# Changing a minibinder against an Apibacter DUF433 protein

The target is a DUF433 domain-containing protein from Apibacter.

Target sequence: MNIKIKEEYISTIIGYNGSALPLGKRNNEELIILAEIAHNSNSEMLKNFFEEFPSIEEIKEFKAQDFIQKVKNVRSTKKKSQS

Starting binder: GKIPSEADVSLRIKGKDSFTFDMLAVEIAKDFGLTKDYEPYYWIQHDGKTYFYFRNKKDPKDVIRLEIKLSELDSYYDPDDGYYYFSVRARYLN

This is the structural model for those sequences.
Amino acid sequence: MNIKIKEEYISTIIGYNGSALPLGKRNNEELIILAEIAHNSNSEMLKNFFEEFPSIEEIKEFKAQDFIQKVKNVRSTKKKSQS
Amino acid sequence: GKIPSEADVSLRIKGKDSFTFDMLAVEIAKDFGLTKDYEPYYWIQHDGKTYFYFRNKKDPKDVIRLEIKLSELDSYYDPDDGYYYFSVRARYLN
């Protein structure tokens, strides 16, 4: 799942998660954190930055898929590095 | 107590150290008397202003907003002590 920011907000700078990058420079993990902030604070302004604002269930699914992918990458890296 | 409608906020940094809006958020929280009940949450730059959001430590749905205007951010370097001083007026938004 790719999280998309509305074109009009790609240059907007928001300071969270220890950095101050424009939204267009944020990766999916950081945008999911922003979506969590929007849910936790009930901020319609933050929700409005997203093309399709993810539900809490979609955030949970993204995190589960991201964890699975990281586990697969560790297993793949171990196979390559054994040689 | 009540949150003031506005306050003069200042900070200083040593020489070549960098200034961040996360540092300014901490000083804003101090100057508005927020540090007992609230913590910095996030900030947004929009239309020449920076909005600072603070979350109640006991109730994450309780969020307050303060702003600065970037055009009102003043700074100077003091060669006698080697610090950069920053000041700005911050305003509470109801």
């Amino acid at each position: 799942m790719n999280i998309k920011i509305k074109e009009e907000y790609i240059s907007t700078i928001i300071g969270y998660n220890g950095s101050a990058l424009p939204l267009g420079k944020r990766n999916n993990e950081e945008l999911i954190i922003l979506a969590e902030i929007a849910h936790n604070s009930n901020s319609e302004m933050l929700k409005n930055f997203f093309e399709e604002f993810p539900s809490i269930e979609e955030i949970k699914e993204f995190k589960a898929q991201d964890f699975i992918q990281k586990v697969k990458n560790v297993r793949s890296t171990k196979k390559k590095s054994q040689s | 107590g009540k949150i003031p409608s506005e306050a003069d906020v200042s900070l200083r940094i040593k020489g070549k150290d960098s200034f961040t809006f996360d540092m300014l958020a901490v000083e804003i929280a101090k100057d508005f008397g927020l540090t007992k009940d609230y913590e910095p949450y996030y900030w947004i730059q929009h239309d020449g202003k920076t909005y600072f959001y603070f979350r109640n430590k006991k109730d994450p749905k309780d969020v307050i907003r303060l702003e600065i205007k970037l055009s009102e951010l003043d700074s100077y370097y003091d060669p006698d002590d080697g610090y950069y001083y920053f000041s700005v007026r911050a305003r509470y938004l109801n």

All structures and outcomes here are computed rather than measured, so every statement about binding is a prediction.

## Aspartate 74 to lysine

Q: What does reversing the charge at binder position 74, in strand 5, do?

A: Computed binding goes up. Neither side chain touches the target steadily, but the binder's Trp43 gains contact with target Ile14, and its Ile44 with target Leu46, so the effect may be indirect. This mutant becomes the template, the best design so far, on which further changes are made and judged.

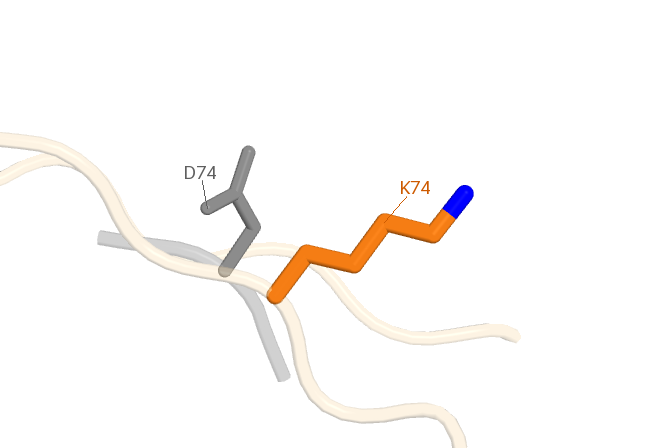
Aspartate 74 to lysine, with the old side chain gray and the new one orange; target residues, blue in these close-ups, are too distant to appear here. These views use one predicted model apiece and draw its polar contacts as dashes; only those that persist from model to model count as bonds in the text.

## Tryptophan 43 to phenylalanine, isoleucine 44 to methionine

Q: How do these two hydrophobic swaps in binder strand 2 fare?

A: They are predicted to be strongly deleterious, and no reliable complex emerges. In the template, Trp43 lies against target Ile13, Ile14, Gly15 and Ala20, with a backbone hydrogen bond to Gly15. Ile44 meets target Ile14, Leu46 and Phe49. A smaller ring may cover too little surface, or flexible methionine may fit less snugly.

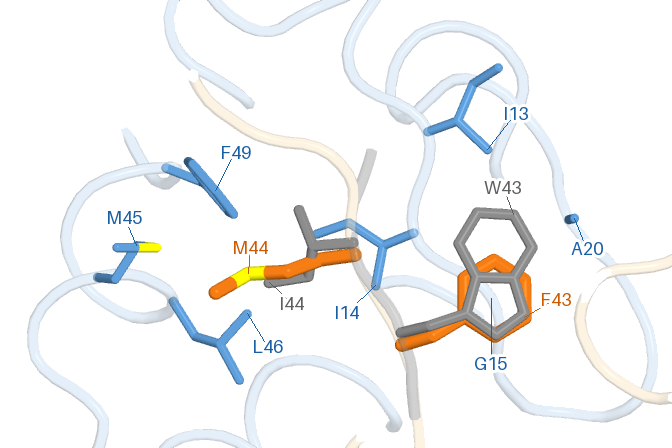
Tryptophan 43 to phenylalanine and isoleucine 44 to methionine, with target Ile13, Ile14, Gly15 and Phe49.

## Tyrosine 41 to phenylalanine, proline 60 to glutamate

Q: What if binder strand 2 loses a hydroxyl while a loop gains an acid?

A: The mutant underperforms in silico, and its placement is uncertain. The binder's Tyr41 had rested on target Ile37, while Pro60 grazed target Asn40. Phenylalanine keeps the ring, so the missing hydroxyl or the altered loop could be responsible.

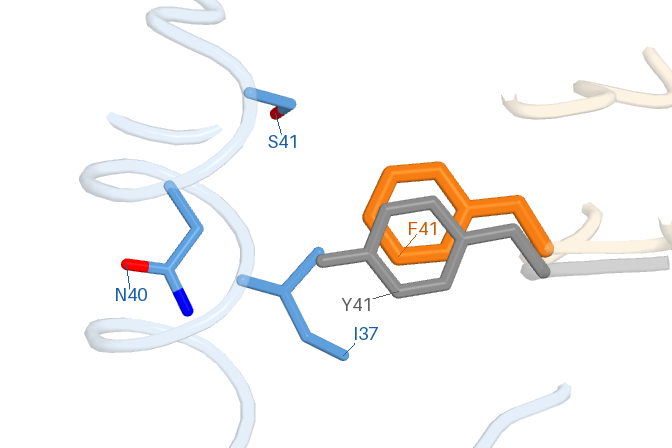
Tyrosine 41 to phenylalanine, beside target Ile37, Asn40 and Ser41.

## Lysine 36 to proline, histidine 46 to threonine

Q: What comes of a proline in a binder loop and a smaller residue in strand 2?

A: The pair comes out ahead in the prediction and becomes the template. Binder position 36 has no lasting target contact either way, and Thr46 gives up the histidine's faint touch on target Tyr9 and Thr12. Proline might stiffen the loop, but the contacts do not explain the gain.

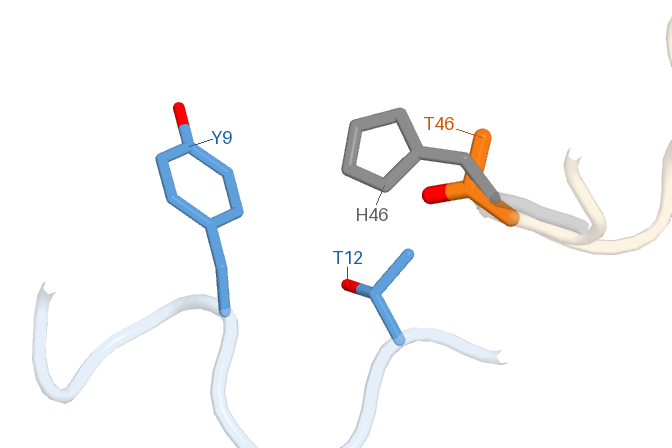
Histidine 46 to threonine, near target Tyr9 and Thr12.

## Tyrosine 42 to asparagine, isoleucine 44 to leucine, valine 63 to histidine

Q: How does the binder take these changes in strands 2 and 4?

A: Computed binding drops sharply, with no dependable binding mode. The binder's Tyr42 had covered target Ile37 and Leu46, Ile44 had met target Ile14 and Phe49, and Val63 had touched target Ser41. Small, polar asparagine seems a poor partner for helical hydrophobic residues, though any of the changes could contribute.

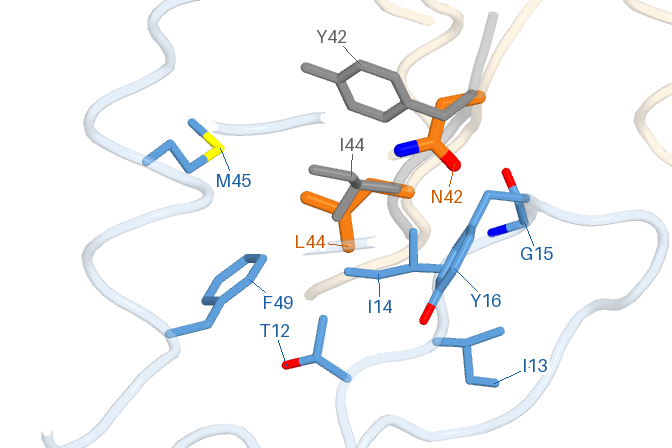
Isoleucine 44 to leucine and tyrosine 42 to asparagine, overlaid on the earlier pose with target Ile14, Tyr16 and Phe49.

## Isoleucine 44 to arginine, proline 60 to lysine

Q: What do positive charges at these binder positions bring?

A: The predicted effect is strongly negative, and the binder finds no convincing placement. Arginine puts a charge where Ile44 nestled against target Ile14 and Phe49, which is probably costly. Pro60 only brushed target Asn40, and the lysine's share is unknown.

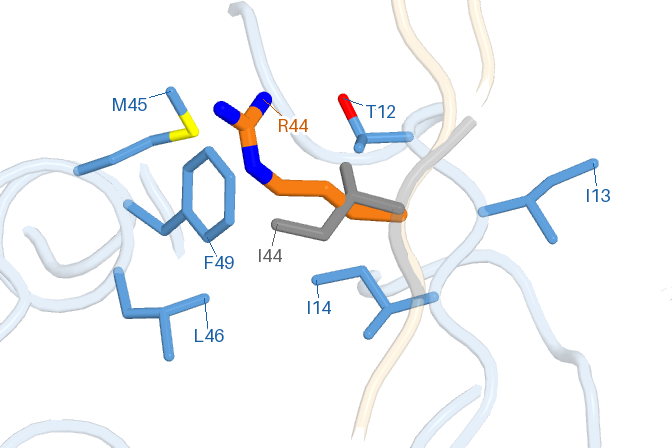
Isoleucine 44 to arginine, overlaid on the earlier pose with target Ile14, Leu46 and Phe49.

## Tyrosine 41 to arginine

Q: What happens when this binder ring alone gives way to a long, charged chain?

A: The mutant falls far behind in the prediction and lacks a trustworthy pose. Tyrosine's flat ring lay on target Ile37, and flexible, charged arginine presumably covers that nonpolar side chain poorly.

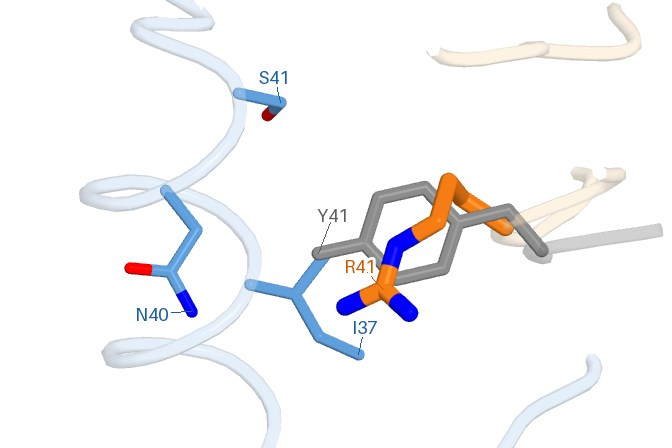
Tyrosine 41 to arginine, with target Ile37, Asn40 and Ser41.

## Tyrosine 42 to asparagine, lysine 61 to glutamine, valine 63 to alanine

Q: How does Asn42 fare alongside a neutral loop residue and a shorter side chain in binder strand 4?

A: Computed binding plunges, and the complex is again uncertain. The binder's Lys61 only skimmed target Asn40, and Val63 leaned on target Ser41. Removing the Tyr42 ring from target Ile37 and Leu46 is a likely cause, but that change is not isolated.

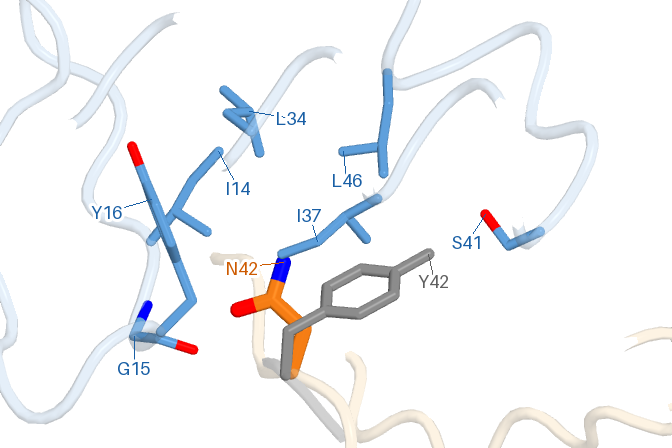
Tyrosine 42 to asparagine, overlaid on the earlier pose with target Ile37, Ser41 and Leu46.

## Serine 18 to lysine, lysine 69 to proline, tyrosine 92 to arginine

Q: What follows from changing a binder loop, strand 4 and strand 6 together?

A: The combination is predicted to be beneficial and is carried forward. None of these positions contacts the target steadily before or after, and the binder's Val63 even loses its contact with target Ser41. The contacts leave this gain unexplained.

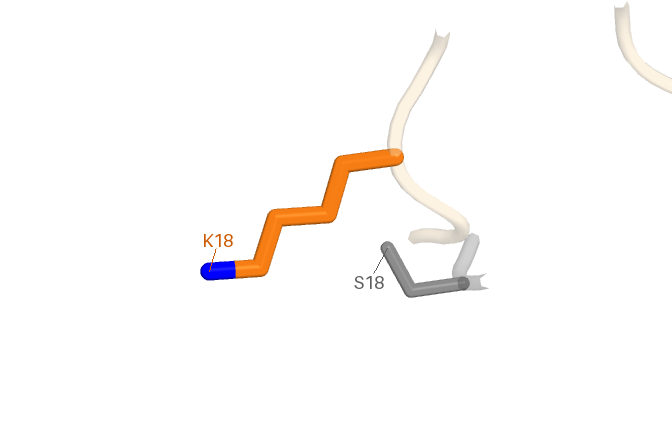
Serine 18 to lysine, with the old binder overlaid on the new pose and no target residue close enough to draw.

## Tyrosine 41 to arginine, on the updated template

Q: How does the binder's Arg41 fare in this new background?

A: It again underperforms badly in silico, without a reliable pose. Tyr41 still rested on target Ile37 in the template, and the repeated result suggests that arginine cannot stand in for that ring.

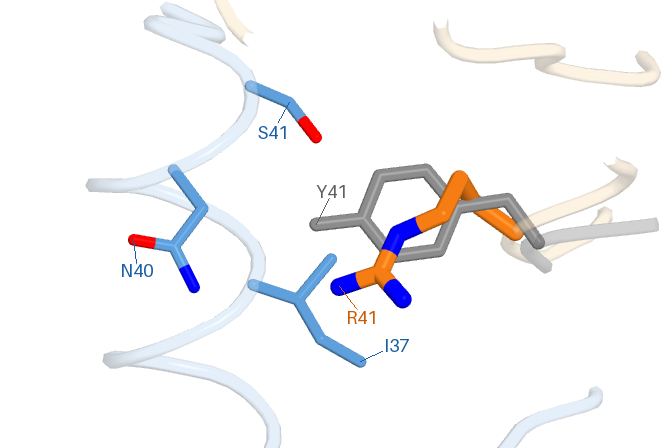
Tyrosine 41 to arginine, near target Ile37, Asn40 and Ser41.

## Threonine 46 to histidine, threonine 50 to valine, serine 87 to asparagine

Q: What does restoring the binder's His46 do, together with changes in strands 3 and 6?

A: Computed binding rises greatly, making this the template. Where Thr46 had no steady contact, His46 sits against target Tyr9, Met45 and Phe49, aromatic and sulfur-containing partners that suit a ring. The binder's Tyr42 adds contacts with target Tyr16 and Ser41, including a hydrogen bond to the serine.

Binder positions 50 and 87 stay out of steady contact. Yet histidine made only slight contact earlier, so the accompanying changes may help position it, and it cannot take sole credit.

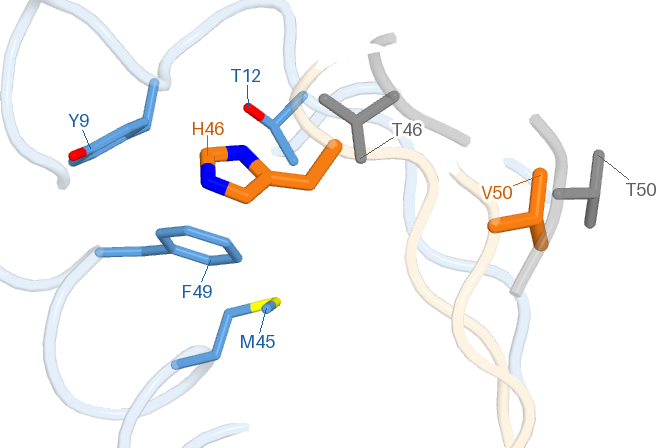
Threonine 46 to histidine and threonine 50 to valine, with target Tyr9, Met45 and Phe49.

## Isoleucine 44 to phenylalanine, glutamine 45 to tyrosine

Q: What do two more aromatic rings in binder strand 2 do?

A: They are predicted to be highly deleterious, leaving no credible pose. The binder's Ile44 fitted among target Ile14, Met45 and Phe49, while Gln45 formed a backbone hydrogen bond with target Ile13. Extra bulk may crowd the site and push the paired strands apart.

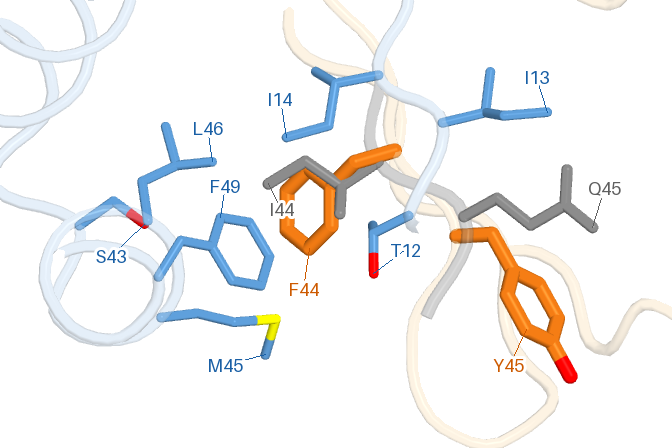
Isoleucine 44 to phenylalanine and glutamine 45 to tyrosine, with target Ile13, Ile14, Met45 and Phe49.

## Aspartate 22 to tryptophan, proline 60 to leucine

Q: How do hydrophobic residues fare in the binder's helix 1 and a loop?

A: The mutant trails far behind in the prediction. Asp22 grazed target Gly18, and Trp22 merely grazes target Gly15 instead. Leu60 loses the proline's light touch on target Asn40. The added hydrophobic surface finds little to cover, though these small shifts hardly explain so large a loss.

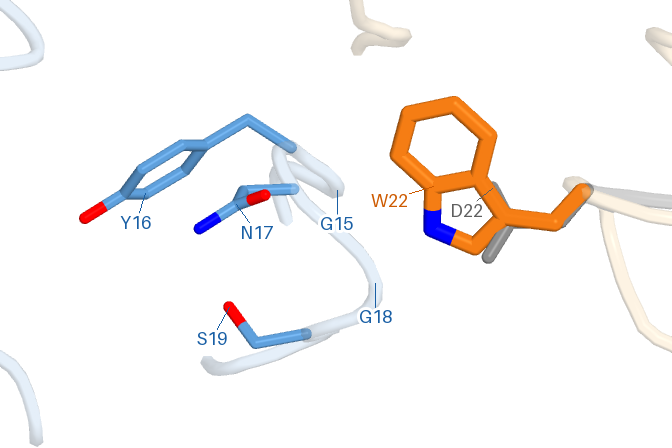
Aspartate 22 to tryptophan, near target Gly15 and Gly18.

## Glutamine 45 to histidine

Q: What does this lone change in binder strand 2 do?

A: It is predicted to be neutral, and the template keeps Gln45. Histidine makes the same backbone hydrogen bond with target Ile13. That bond involves no side-chain atoms, which probably explains the tolerance.

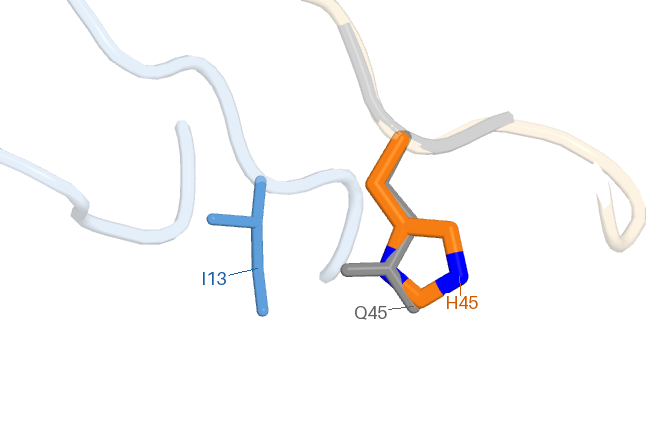
Glutamine 45 to histidine, beside target Ile13.

## Tyrosine 42 to valine, isoleucine 44 to methionine, tyrosine 53 to asparagine

Q: What if binder strands 2 and 3 each lose a tyrosine while position 44 becomes methionine?

A: Computed binding falls steeply, and no pose is dependable. The binder's Tyr42 had spanned target Tyr16, Ile37, Ser41 and Leu46, and Tyr53 had touched and hydrogen-bonded to target Ser43. Shorter replacements probably cannot reach as far. Methionine may also disturb the fit against target Ile14, Met45 and Phe49.

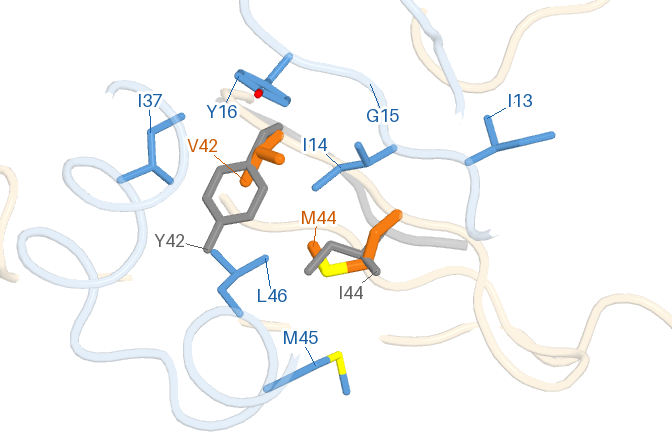
Isoleucine 44 to methionine and tyrosine 42 to valine, with target Ile14, Tyr16, Ile37 and Leu46.

## Aspartate 22 to valine, glutamine 45 to glutamate, tyrosine 51 to alanine

Q: What results from these changes in the binder's helix 1 and strands 2 and 3?

A: The predicted effect is severely negative, with the binder's position unresolved. Alanine removes the Tyr51 ring that lay on target Met45, a plausible cause. Glutamate could in principle keep the backbone bond to target Ile13, but adds a charge nearby. The binder's Asp22 had only brushed target Gly18.

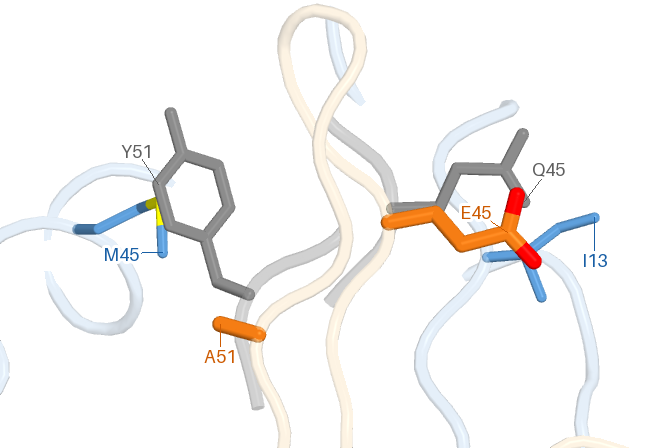
Glutamine 45 to glutamate and tyrosine 51 to alanine, with target Ile13 and Met45.

## What this target wants from a binder

The best design is the template that restored His46. It far outperforms the starting binder in silico and has a confidently modelled interface. It carries Lys18, Pro36, Val50, Pro69, Lys74, Asn87 and Arg92, all introduced without steady target contacts of their own.

Final binder: GKIPSEADVSLRIKGKDKFTFDMLAVEIAKDFGLTPDYEPYYWIQHDGKVYFYFRNKKDPKDVIRLEIPLSELKSYYDPDDGYYYFNVRARRLN

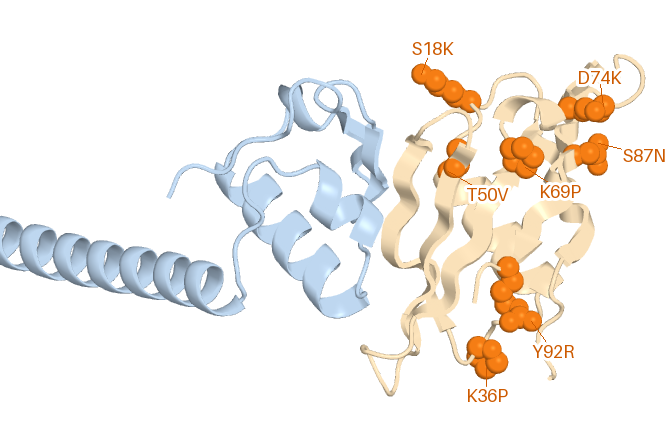
The final complex, with the target pale blue, the binder pale orange and side chains that differ from the start as orange spheres.

The predictions favor a binder strand that pairs with the target's, through backbone hydrogen bonds from Trp43 to target Gly15 and from position 45 to target Ile13. Position 45 accepts glutamine or histidine.

Along that strand, they favor tyrosine at 41 on target Ile37, tyrosine at 42 reaching target Leu46 and Ser41, and tryptophan at 43 over target Ile13 to Gly15. Compact, branched Ile44 fits against target Ile14, Met45 and Phe49, and a His46 ring meets target Tyr9, Met45 and Phe49. The binder's Tyr51, Tyr53 and Val63 add support at target Met45, Ser43 and Ser41, respectively.

The predictions argue against arginine at binder position 41, shrinking the interface aromatics, and replacing Ile44 or Pro60. Only the first of these was tested alone, so the others are less certain.